Student: The target is the biphenyl dioxygenase ferredoxin subunit from Actinomycetes. Every structure and every binding effect discussed here is computed, not measured.

Target sequence: MSEAFELVCAVADLPEVGGAPAVVGDVRMAIVRDEDGQVHAIDELCTHGAVSLAEGDVEGCEVECWLHGARFDLRSGQPQCPPAFAPVGVYAVRVMDENVYVDPTRRINA

Starting antibody Fv, HC and LC, each numbered sequentially: VH: EVQLQQSGAELVKPGASVKISCKASGYTFTEHPMNWVKQSRGKSLEWIGYIVPSKGRTNYNQRFKGKATLTVDKSSSTAYIQLNSLTSEDSAVYYCARNIGFTNNQIDYWGQGTSVTVSS VL: DIVMTQTTSSLSASLGDRVTISCRASQDIAEYLNWYQQKPDGTVKLLLYYADELASGVPSRFSGSGSGTDYSLTISNLEPEDIATYYCQQTNGNVATFGGGTKLEIK

Computed backbone of the complex, before any changes:
Amino acid sequence: MSEAFELVCAVADLPEVGGAPAVVGDVRMAIVRDEDGQVHAIDELCTHGAVSLAEGDVEGCEVECWLHGARFDLRSGQPQCPPAFAPVGVYAVRVMDENVYVDPTRRINA
Amino acid sequence: EVQLQQSGAELVKPGASVKISCKASGYTFTEHPMNWVKQSRGKSLEWIGYIVPSKGRTNYNQRFKGKATLTVDKSSSTAYIQLNSLTSEDSAVYYCARNIGFTNNQIDYWGQGTSVTVSS
Amino acid sequence: DIVMTQTTSSLSASLGDRVTISCRASQDIAEYLNWYQQKPDGTVKLLLYYADELASGVPSRFSGSGSGTDYSLTISNLEPEDIATYYCQQTNGNVATFGGGTKLEIK
Repeated sequence: MSEAFELVCAVADLPEVGGAPAVVGDVRMAIVRDEDGQVHAIDELCTHGAVSLAEGDVEGCEVECWLHGARFDLRSGQPQCPPAFAPVGVYAVRVMDENVYVDPTRRINA
Repeated sequence: EVQLQQSGAELVKPGASVKISCKASGYTFTEHPMNWVKQSRGKSLEWIGYIVPSKGRTNYNQRFKGKATLTVDKSSSTAYIQLNSLTSEDSAVYYCARNIGFTNNQIDYWGQGTSVTVSS
Repeated sequence: DIVMTQTTSSLSASLGDRVTISCRASQDIAEYLNWYQQKPDGTVKLLLYYADELASGVPSRFSGSGSGTDYSLTISNLEPEDIATYYCQQTNGNVATFGGGTKLEIK
């Protein structure tokens, strides 16, 4: 495993569906578990406003910003509807032995 | 000890439907998505989709929407794929395959495969 | 869909050889790549995941490498049980896709 991957948490530390905030390296992230059980790491702050996506509602493989209803695809970071027009960063994740590792230097959608 | 036991080979006529079972044992069935994969003779593997047993959520390869229907029976730890309106293009071996879970569609255990032959 | 290409469809080697099987993705897949072994009887097992992590119970003579779009599987000290077809699979996209396979035969 690349030396840039940092241990963030156990999978059990995450909600079954939903997110938790984390600081990985110098990056504020949301670590989000989708309805299919997949773990994602994204920029914590919504690109439309400074609201944490770690607290957003998760439906399918999308997260919704609480304040303005912006929705982002968790795999691509792409906004799915207004008011957001810019993607959020998505970072490389590895789950090994039920522990979540994230590489804060590797944005996989840019 | 993880085992995925698939139902036996099927010989069917064009236009018919078939339902293949995949009985899981040796792990908690509801904690792992179940994938289905098609392999035509002499060709590569094609991902059909997966089903999340706890909620019945499905994710299909668009190419198989309308052709394949994925279901589960949680009480028997069994996953199913139903293939409709069969043609010779559907003749293949079909595998169930367990997702490790948690990230990406990582498959760790495969069933033995079920051959489907669409005759005449 | 992300296209996975294994340009060598068949490879012949001698026992004890070191062989390398290549896999190229149509776009960067961030090492979200698995390798599978399919024996002649049709049984399939996972060899490697995340491009270079050895799956449980897999002999250390199997190894993987690569990044971005270019990946490889290496088998050192080839044994008779390694007669199989090897497939790469990417899992970065919404639709998981497989390479065309590389059939390994022993001379």

Student: The first candidate carries LC Glu31Phe. Glu31 forms a salt bridge with the target's Arg106. After this mutation, does the binder bind more or less avidly?

Tutor: Much less avidly, the prediction says, so the starting design stays the best. Phe31 still packs against the target's Arg106, but it has no negative charge to pair with the arginine, which probably explains the loss.

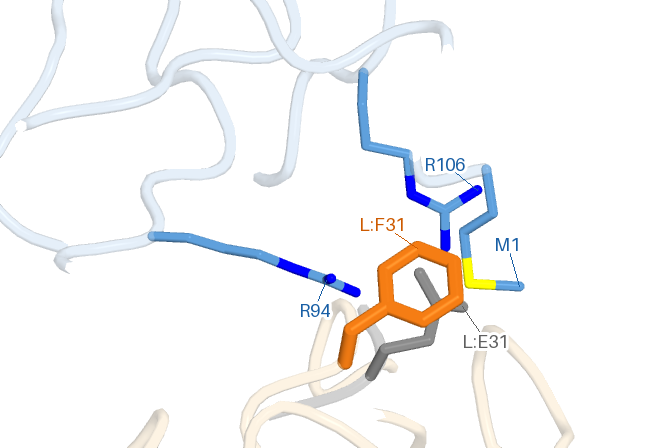
LC Glu31Phe near the target's Met1, Arg94 and Arg106, with the old side chain in gray, the new one in orange and target residues in blue. Here and below, any dashes link polar atoms that lie close in one sampled model; a bond that most other predictions lack is treated as absent in the text.

Student: Next is LC Tyr32Arg. Tyr32 packs on the target's Ile108, and its side chain hydrogen-bonds to the backbone of the target's Val93. How would you characterise the effect?

Tutor: Unfavourable: predicted binding suffers, and the best design so far is unchanged. Arg32 makes only slight contact with the target's Val93. A charged, flexible side chain is likely a poor replacement for an aromatic ring beside nonpolar residues.

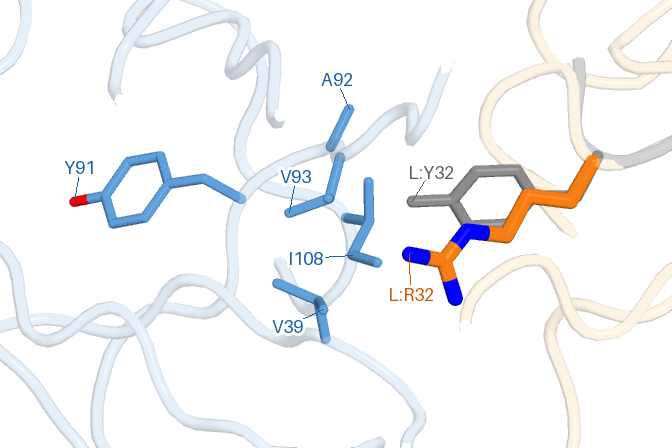
LC Tyr32Arg with the target's Val39, Tyr91, Ala92, Val93 and Ile108.

Student: Now three mutations together: HC Asn104Glu, LC Tyr50His and LC Asp52Glu. The backbone of Asn104 hydrogen-bonds to the target's Gln38. Tyr50 packs on the target's Arg94 and bonds to the backbone of Val95, while Asp52 forms a salt bridge with Arg94. In what direction would binding move?

Tutor: Sharply downward, by prediction, so this candidate is dropped. Its modelled pose is too uncertain to show what the new residues touch, and the three mutations can't be judged separately.

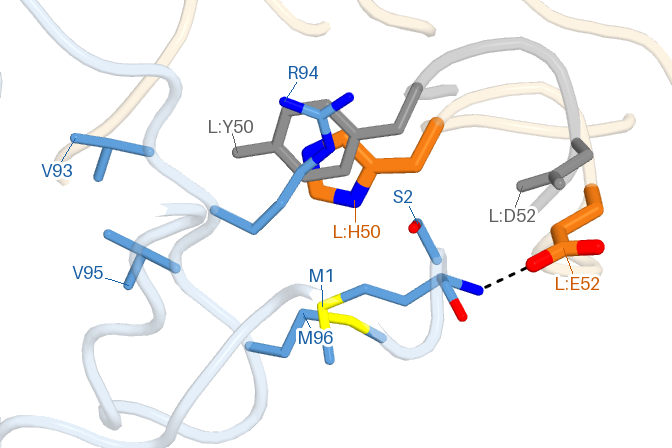
LC Tyr50His and LC Asp52Glu with the target's Met1, Ser2, Val93, Arg94, Val95 and Met96.

Student: The next candidate has LC Asn92Leu. Asn92 only grazes the target's Ile108. Does the variant represent an improvement?

Tutor: Yes, a predicted improvement, and it becomes the best design so far. Leu92 also only grazes Ile108. Nearby, LC Tyr32 now packs on the target's Ala92 instead of Ile108. These contacts don't clearly explain the gain.

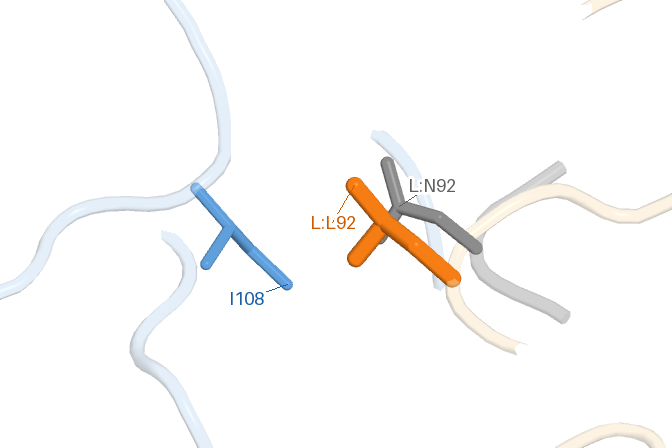
LC Asn92Leu beside the target's Ile108.

Student: On that design, take HC Arg57His, HC Gly101Leu and LC Glu53Asp. Arg57 packs on the target's Glu35 and forms a salt bridge with Asp36. Gly101 lightly touches Arg33, Gly37 and Gln38. Glu53 packs on Met96 and bonds to the backbone of Met1. Statement: together they would impair recognition. True?

Tutor: True, recognition is predicted to be impaired, and the Asn92Leu design remains the best. His57 keeps only the packing on Glu35, Leu101 has no steady contact, and Asp53 swaps its old contacts for a salt bridge with the target's Arg94. Which mutation does the harm can't be told from this candidate.

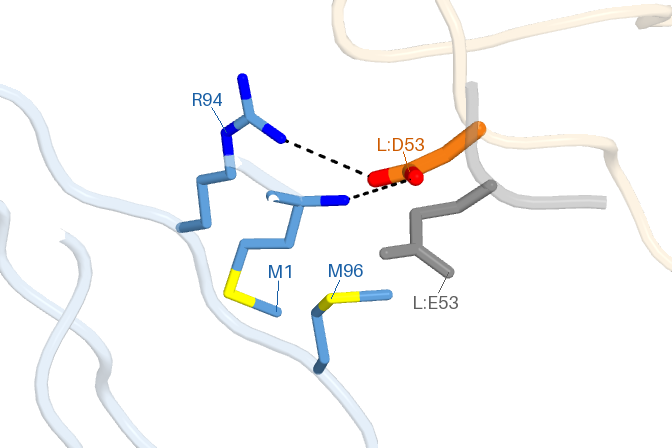
LC Glu53Asp with the target's Met1, Arg94 and Met96.

Student: Then HC Arg57Thr alone, replacing the same arginine that contacts the target's Glu35 and Asp36. More or less avid?

Tutor: Less avid, according to the prediction, so Arg57 stays. Thr57 just reaches Asp36. HC Lys55 picks up a hydrogen bond to the backbone of Glu35, but that evidently doesn't compensate. Losing a positive charge beside two acidic residues is the likely reason.

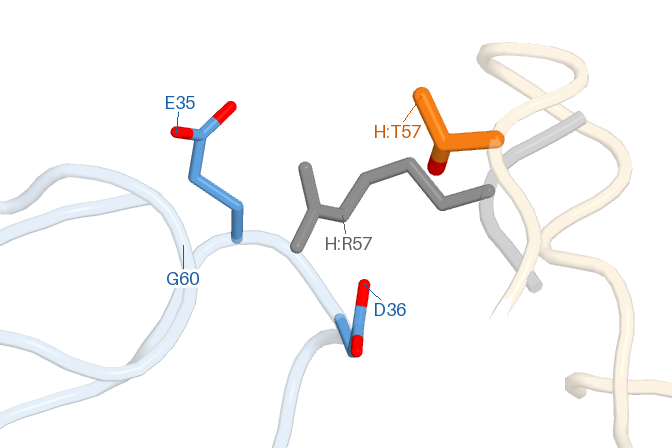
HC Arg57Thr with the target's Glu35, Asp36 and Gly60.

Student: Next, LC Asn94Ser. Asn94 packs on the target's Arg75. Characterise the effect.

Tutor: Neutral: predicted binding is about the same, and the best design so far is kept. Ser94 makes a fainter contact with Arg75, so that packing probably contributes little here.

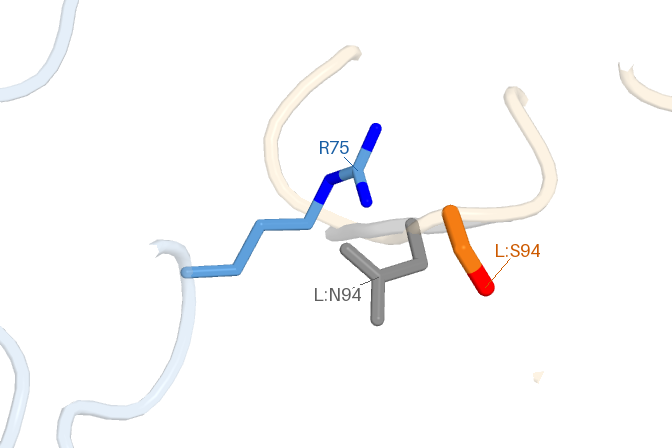
LC Asn94Ser beside the target's Arg75.

Student: What about HC Phe102Tyr? Phe102 packs on the target's Val11, Arg33, Val95 and Glu98, and its backbone pairs with that of Val39. In what direction, if any, would binding move?

Tutor: In no clear direction; it is predicted to stay about where it was, and Phe102 is retained. Tyr102 keeps most of the packing and the backbone pairing, and adds a hydrogen bond to Glu98, while HC Thr103 loses its packing on Val95. The shared aromatic ring may be why the swap is tolerated.

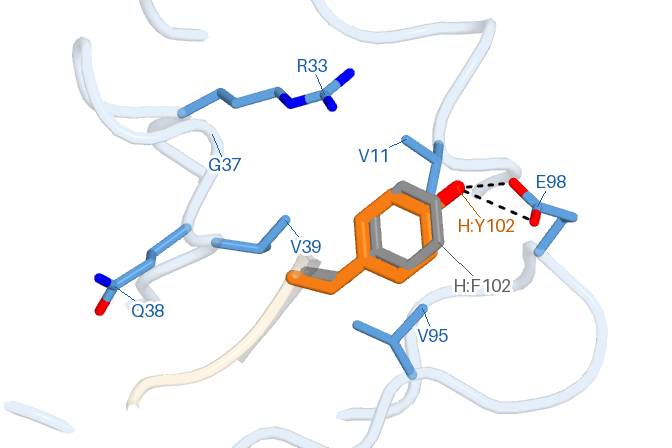
HC Phe102Tyr with the target's Val11, Arg33, Gly37, Gln38, Val39, Val95 and Glu98.

Student: Another triple: HC Pro33Ile, HC Thr103Glu and HC Asn105Leu. Pro33 grazes the target's Asp36, Thr103 packs on Val95, and Asn105 grazes Gln38. Is it an improvement?

Tutor: Yes, a predicted improvement, and all three mutations are carried forward in the new best design. Ile33 lightly touches Asp36 and Gln38, Glu103 still packs on Val95, and Leu105 has no steady contact. Elsewhere, HC Lys55 bonds to the backbone of Glu35 and LC Asn94 to Asp34. The gain belongs to the set; no single mutation can claim it.

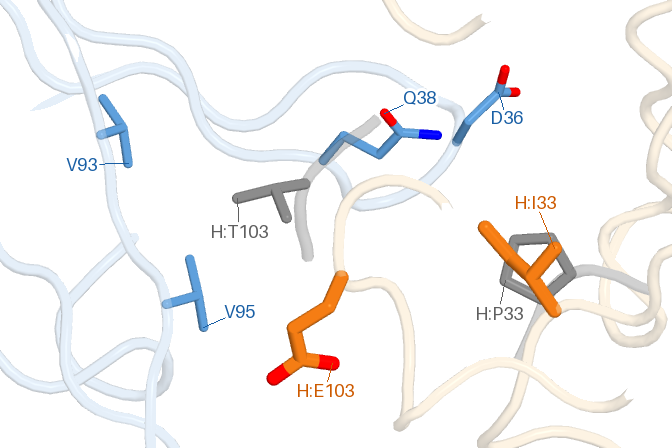
HC Thr103Glu and HC Pro33Ile with the target's Asp36, Gln38, Val93 and Val95.

Student: On this new design, HC Tyr50Phe. Tyr50 packs on the target's Asp36 and hydrogen-bonds to Asp36 and Gln38. Statement: the mutation would impair recognition. True?

Tutor: True, and the predicted impairment is large, so Tyr50 stays. Phe50 still packs on Asp36 but makes neither hydrogen bond. The two side chains differ only by a hydroxyl, so its loss is the likely cause, although some LC contacts shift too.

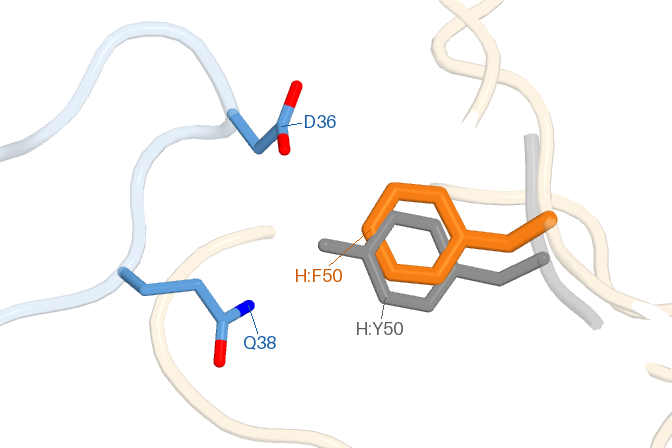
HC Tyr50Phe with the target's Asp36 and Gln38.

Student: Next come HC Arg57Asn, LC Leu92Trp and LC Gly93Glu. Arg57 packs on the target's Glu35 and forms salt bridges with Glu35 and Asp36. Leu92 grazes Ile108, and Gly93 grazes Arg75. More or less avid?

Tutor: Far less avid, by prediction, and the best design so far stands. Asn57 hydrogen-bonds to Asp36 and to the backbone of Glu35, Trp92 packs on Ile108, and Glu93 finds no steady contact. LC Asn94 also loses its bond to Asp34. The new contacts don't make up for the losses, but blame can't be divided among the three.

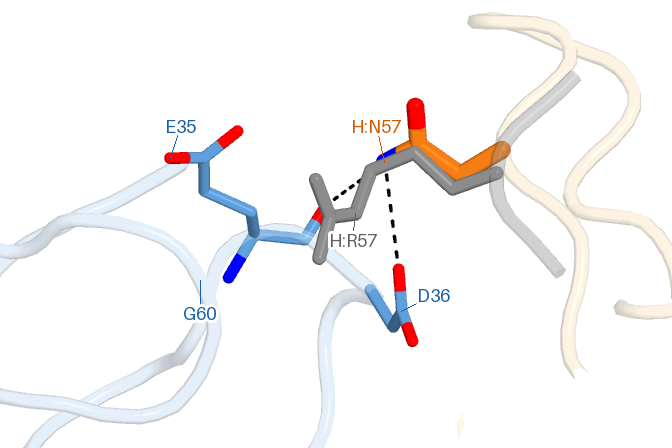
HC Arg57Asn with the target's Glu35, Asp36 and Gly60.

Student: LC Asn94Ser again, but on the current design, where Asn94 hydrogen-bonds to the target's Asp34 and Gln38 and packs on Gln38 and Arg75. Characterise the effect.

Tutor: Unfavourable this time: binding is predicted to weaken, and Asn94 is kept. Ser94 only brushes Arg75. The same swap was neutral when Asn94 had just Arg75 to lose; now it has more contacts, which likely explains the difference.

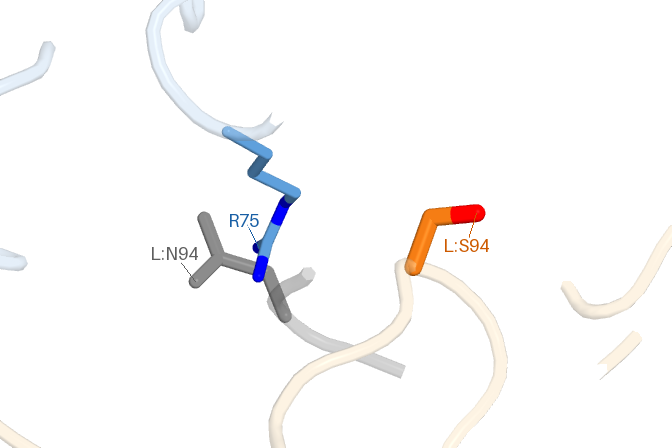
LC Asn94Ser beside the target's Arg75, with the old binder laid onto the new pose.

Student: Now HC Asn104Val, LC Glu31Tyr and LC Tyr50Trp. Asn104 grazes the target's Gln38, Glu31 forms a salt bridge with Arg106, and Tyr50 packs on Arg94 and Met96 and bonds to the backbone of Val95. Which direction?

Tutor: Downward, the prediction says, so none is adopted. Val104 has no steady contact, and Tyr31 packs on Glu3 instead of pairing with Arg106. Trp50 keeps its packing and its bond to Val95. The lost charge pairing is a plausible contributor, but the mutations came together.

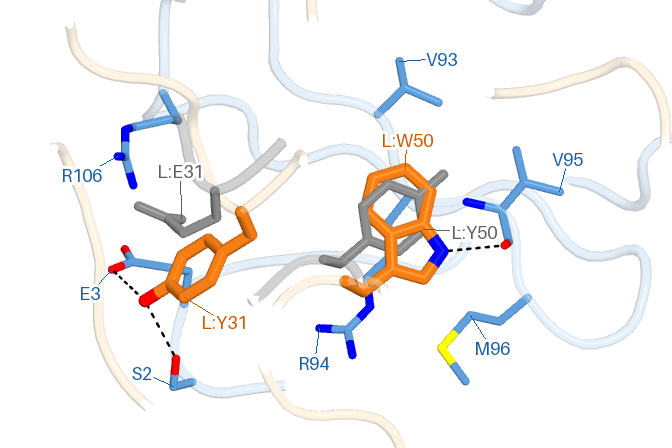
LC Tyr50Trp and LC Glu31Tyr with the target's Ser2, Glu3, Val93, Arg94, Val95, Met96 and Arg106.

Student: LC Gly93Ser comes next. Gly93 just grazes the target's Arg75. Is it an improvement?

Tutor: No, a predicted regression, and Gly93 remains. Ser93 grazes Arg75 as well, but neighbouring Asn94 loses its hydrogen bond to Asp34 and its packing on Gln38. Even a small added side chain may disturb this loop.

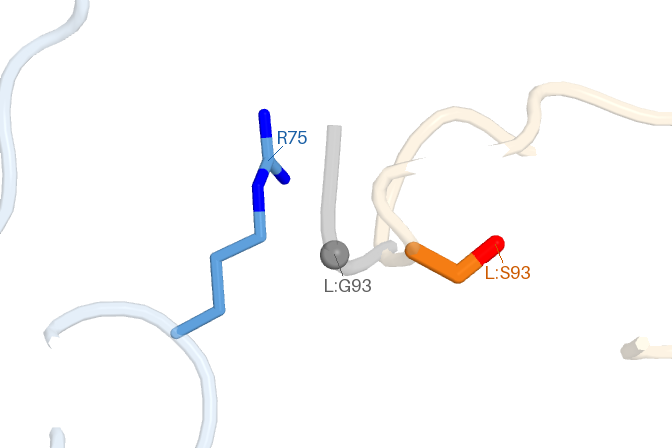
LC Gly93Ser beside the target's Arg75.

Student: Consider HC His32Tyr. His32 has no steady contact with the target. Statement: the mutation would impair recognition. True?

Tutor: True, recognition is predicted to be impaired, and His32 stays. Tyr32 has no steady contact either, so the contacts leave this result unexplained.

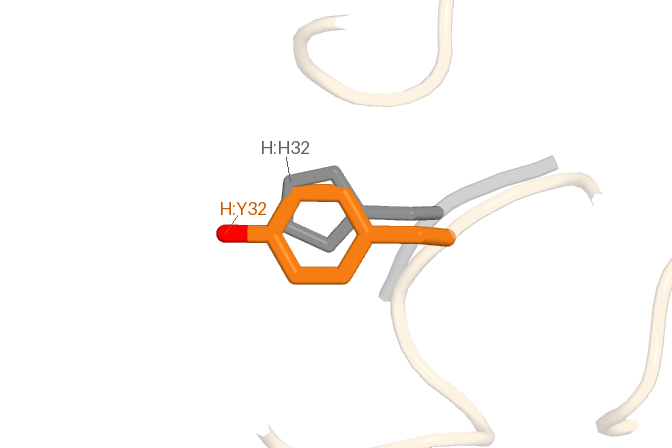
HC His32Tyr, with no target residue close enough to be drawn.

Student: Another triple: HC Tyr50Gly, HC Arg57Pro and LC Tyr50Phe. HC Tyr50 bonds to the target's Asp36 and Gln38, HC Arg57 pairs with Glu35 and Asp36, and LC Tyr50 contacts Arg94, Val95 and Met96. More or less avid?

Tutor: Far less avid, by prediction, and the best design so far is untouched. The modelled pose is too doubtful to read new contacts. The set removes two HC side chains that touch the acidic patch, a likely part of the problem.

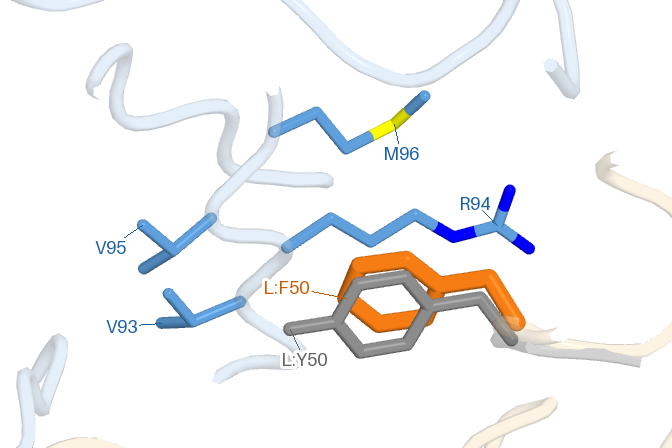
LC Tyr50Phe with the target's Val93, Arg94, Val95 and Met96, laid onto the earlier design's pose.

Student: Next, LC Ala96His. Ala96 has no steady contact with the target. Characterise the effect.

Tutor: Unfavourable: predicted binding drops, so Ala96 is kept. His96 doesn't touch the target steadily either, but LC Asn94 loses its bond to Asp34 and LC Tyr49 its packing on Met96. The bulkier side chain may be disturbing its neighbours.

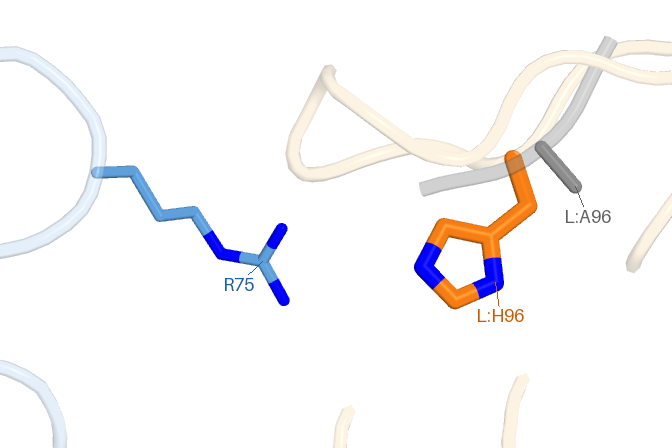
LC Ala96His, with the target's Arg75 drawn.

Student: Finally, HC Lys55Val, HC Phe102Ala and HC Asn104Leu. Lys55 bonds to the backbone of the target's Glu35, Phe102 packs on Gly37, and Asn104 grazes Gln38. In what direction would binding move?

Tutor: Steeply downward, by prediction, and the candidate is rejected. Val55 has no steady contact, Ala102 only grazes Arg33, Gly37 and Gln38, and Leu104 packs on Gln38. Lost charge and lost aromatic bulk could both matter, but the set doesn't separate them.

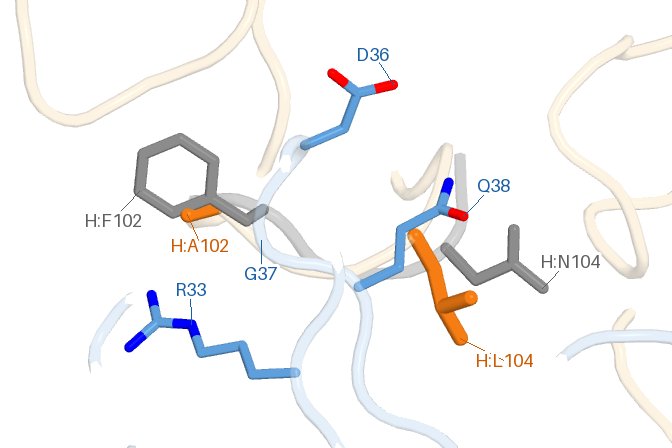
HC Phe102Ala and HC Asn104Leu with the target's Arg33, Asp36, Gly37 and Gln38.

Student: Which design ends up best?

Tutor: The one carrying LC Asn92Leu with HC Pro33Ile, Thr103Glu and Asn105Leu. It is predicted to bind far better than the starting design.

Final design, HC and LC: VH: EVQLQQSGAELVKPGASVKISCKASGYTFTEHIMNWVKQSRGKSLEWIGYIVPSKGRTNYNQRFKGKATLTVDKSSSTAYIQLNSLTSEDSAVYYCARNIGFENLQIDYWGQGTSVTVSS VL: DIVMTQTTSSLSASLGDRVTISCRASQDIAEYLNWYQQKPDGTVKLLLYYADELASGVPSRFSGSGSGTDYSLTISNLEPEDIATYYCQQTLGNVATFGGGTKLEIK

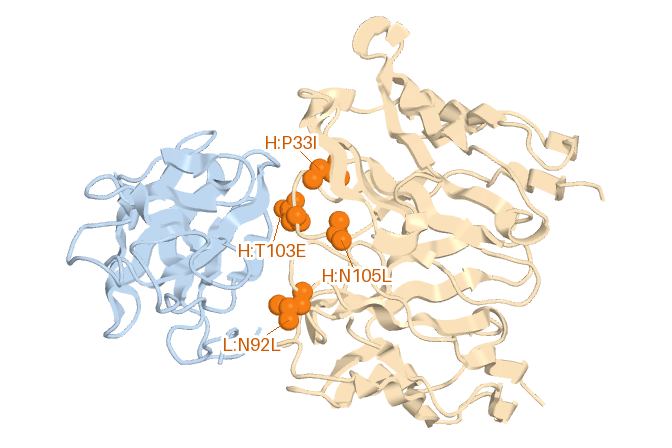
The whole final complex, with the target in pale blue, the binder in pale orange and the side chains that differ from the start as orange spheres.

Student: So what does this target want from a binder?

Tutor: The predictions favor matching its charges. The target's Glu35 and Asp36 want a positive side chain: HC Arg57 does worse as Thr, and no set replacing it fares well. HC Tyr50, beside Asp36 and Gln38, needs its hydroxyl as well as its ring.

On the other side, the target's Arg94 and Arg106 favor acidic partners. LC Glu31 is the clearest case, since Phe costs a great deal. LC Asp52 and Glu53 fit the same pattern, but were changed only within sets. LC Tyr32 should stay aromatic rather than become Arg. At HC 102, Tyr matches Phe, while Ala appears only in a failed set.

LC Asn94 is worth keeping once it reaches Asp34 and Gln38. Avoid adding bulk at LC Gly93 or Ala96, and be wary of changing HC His32, even though the contacts don't say why. LC Leu92 is favored over Asn, also without a clear reason.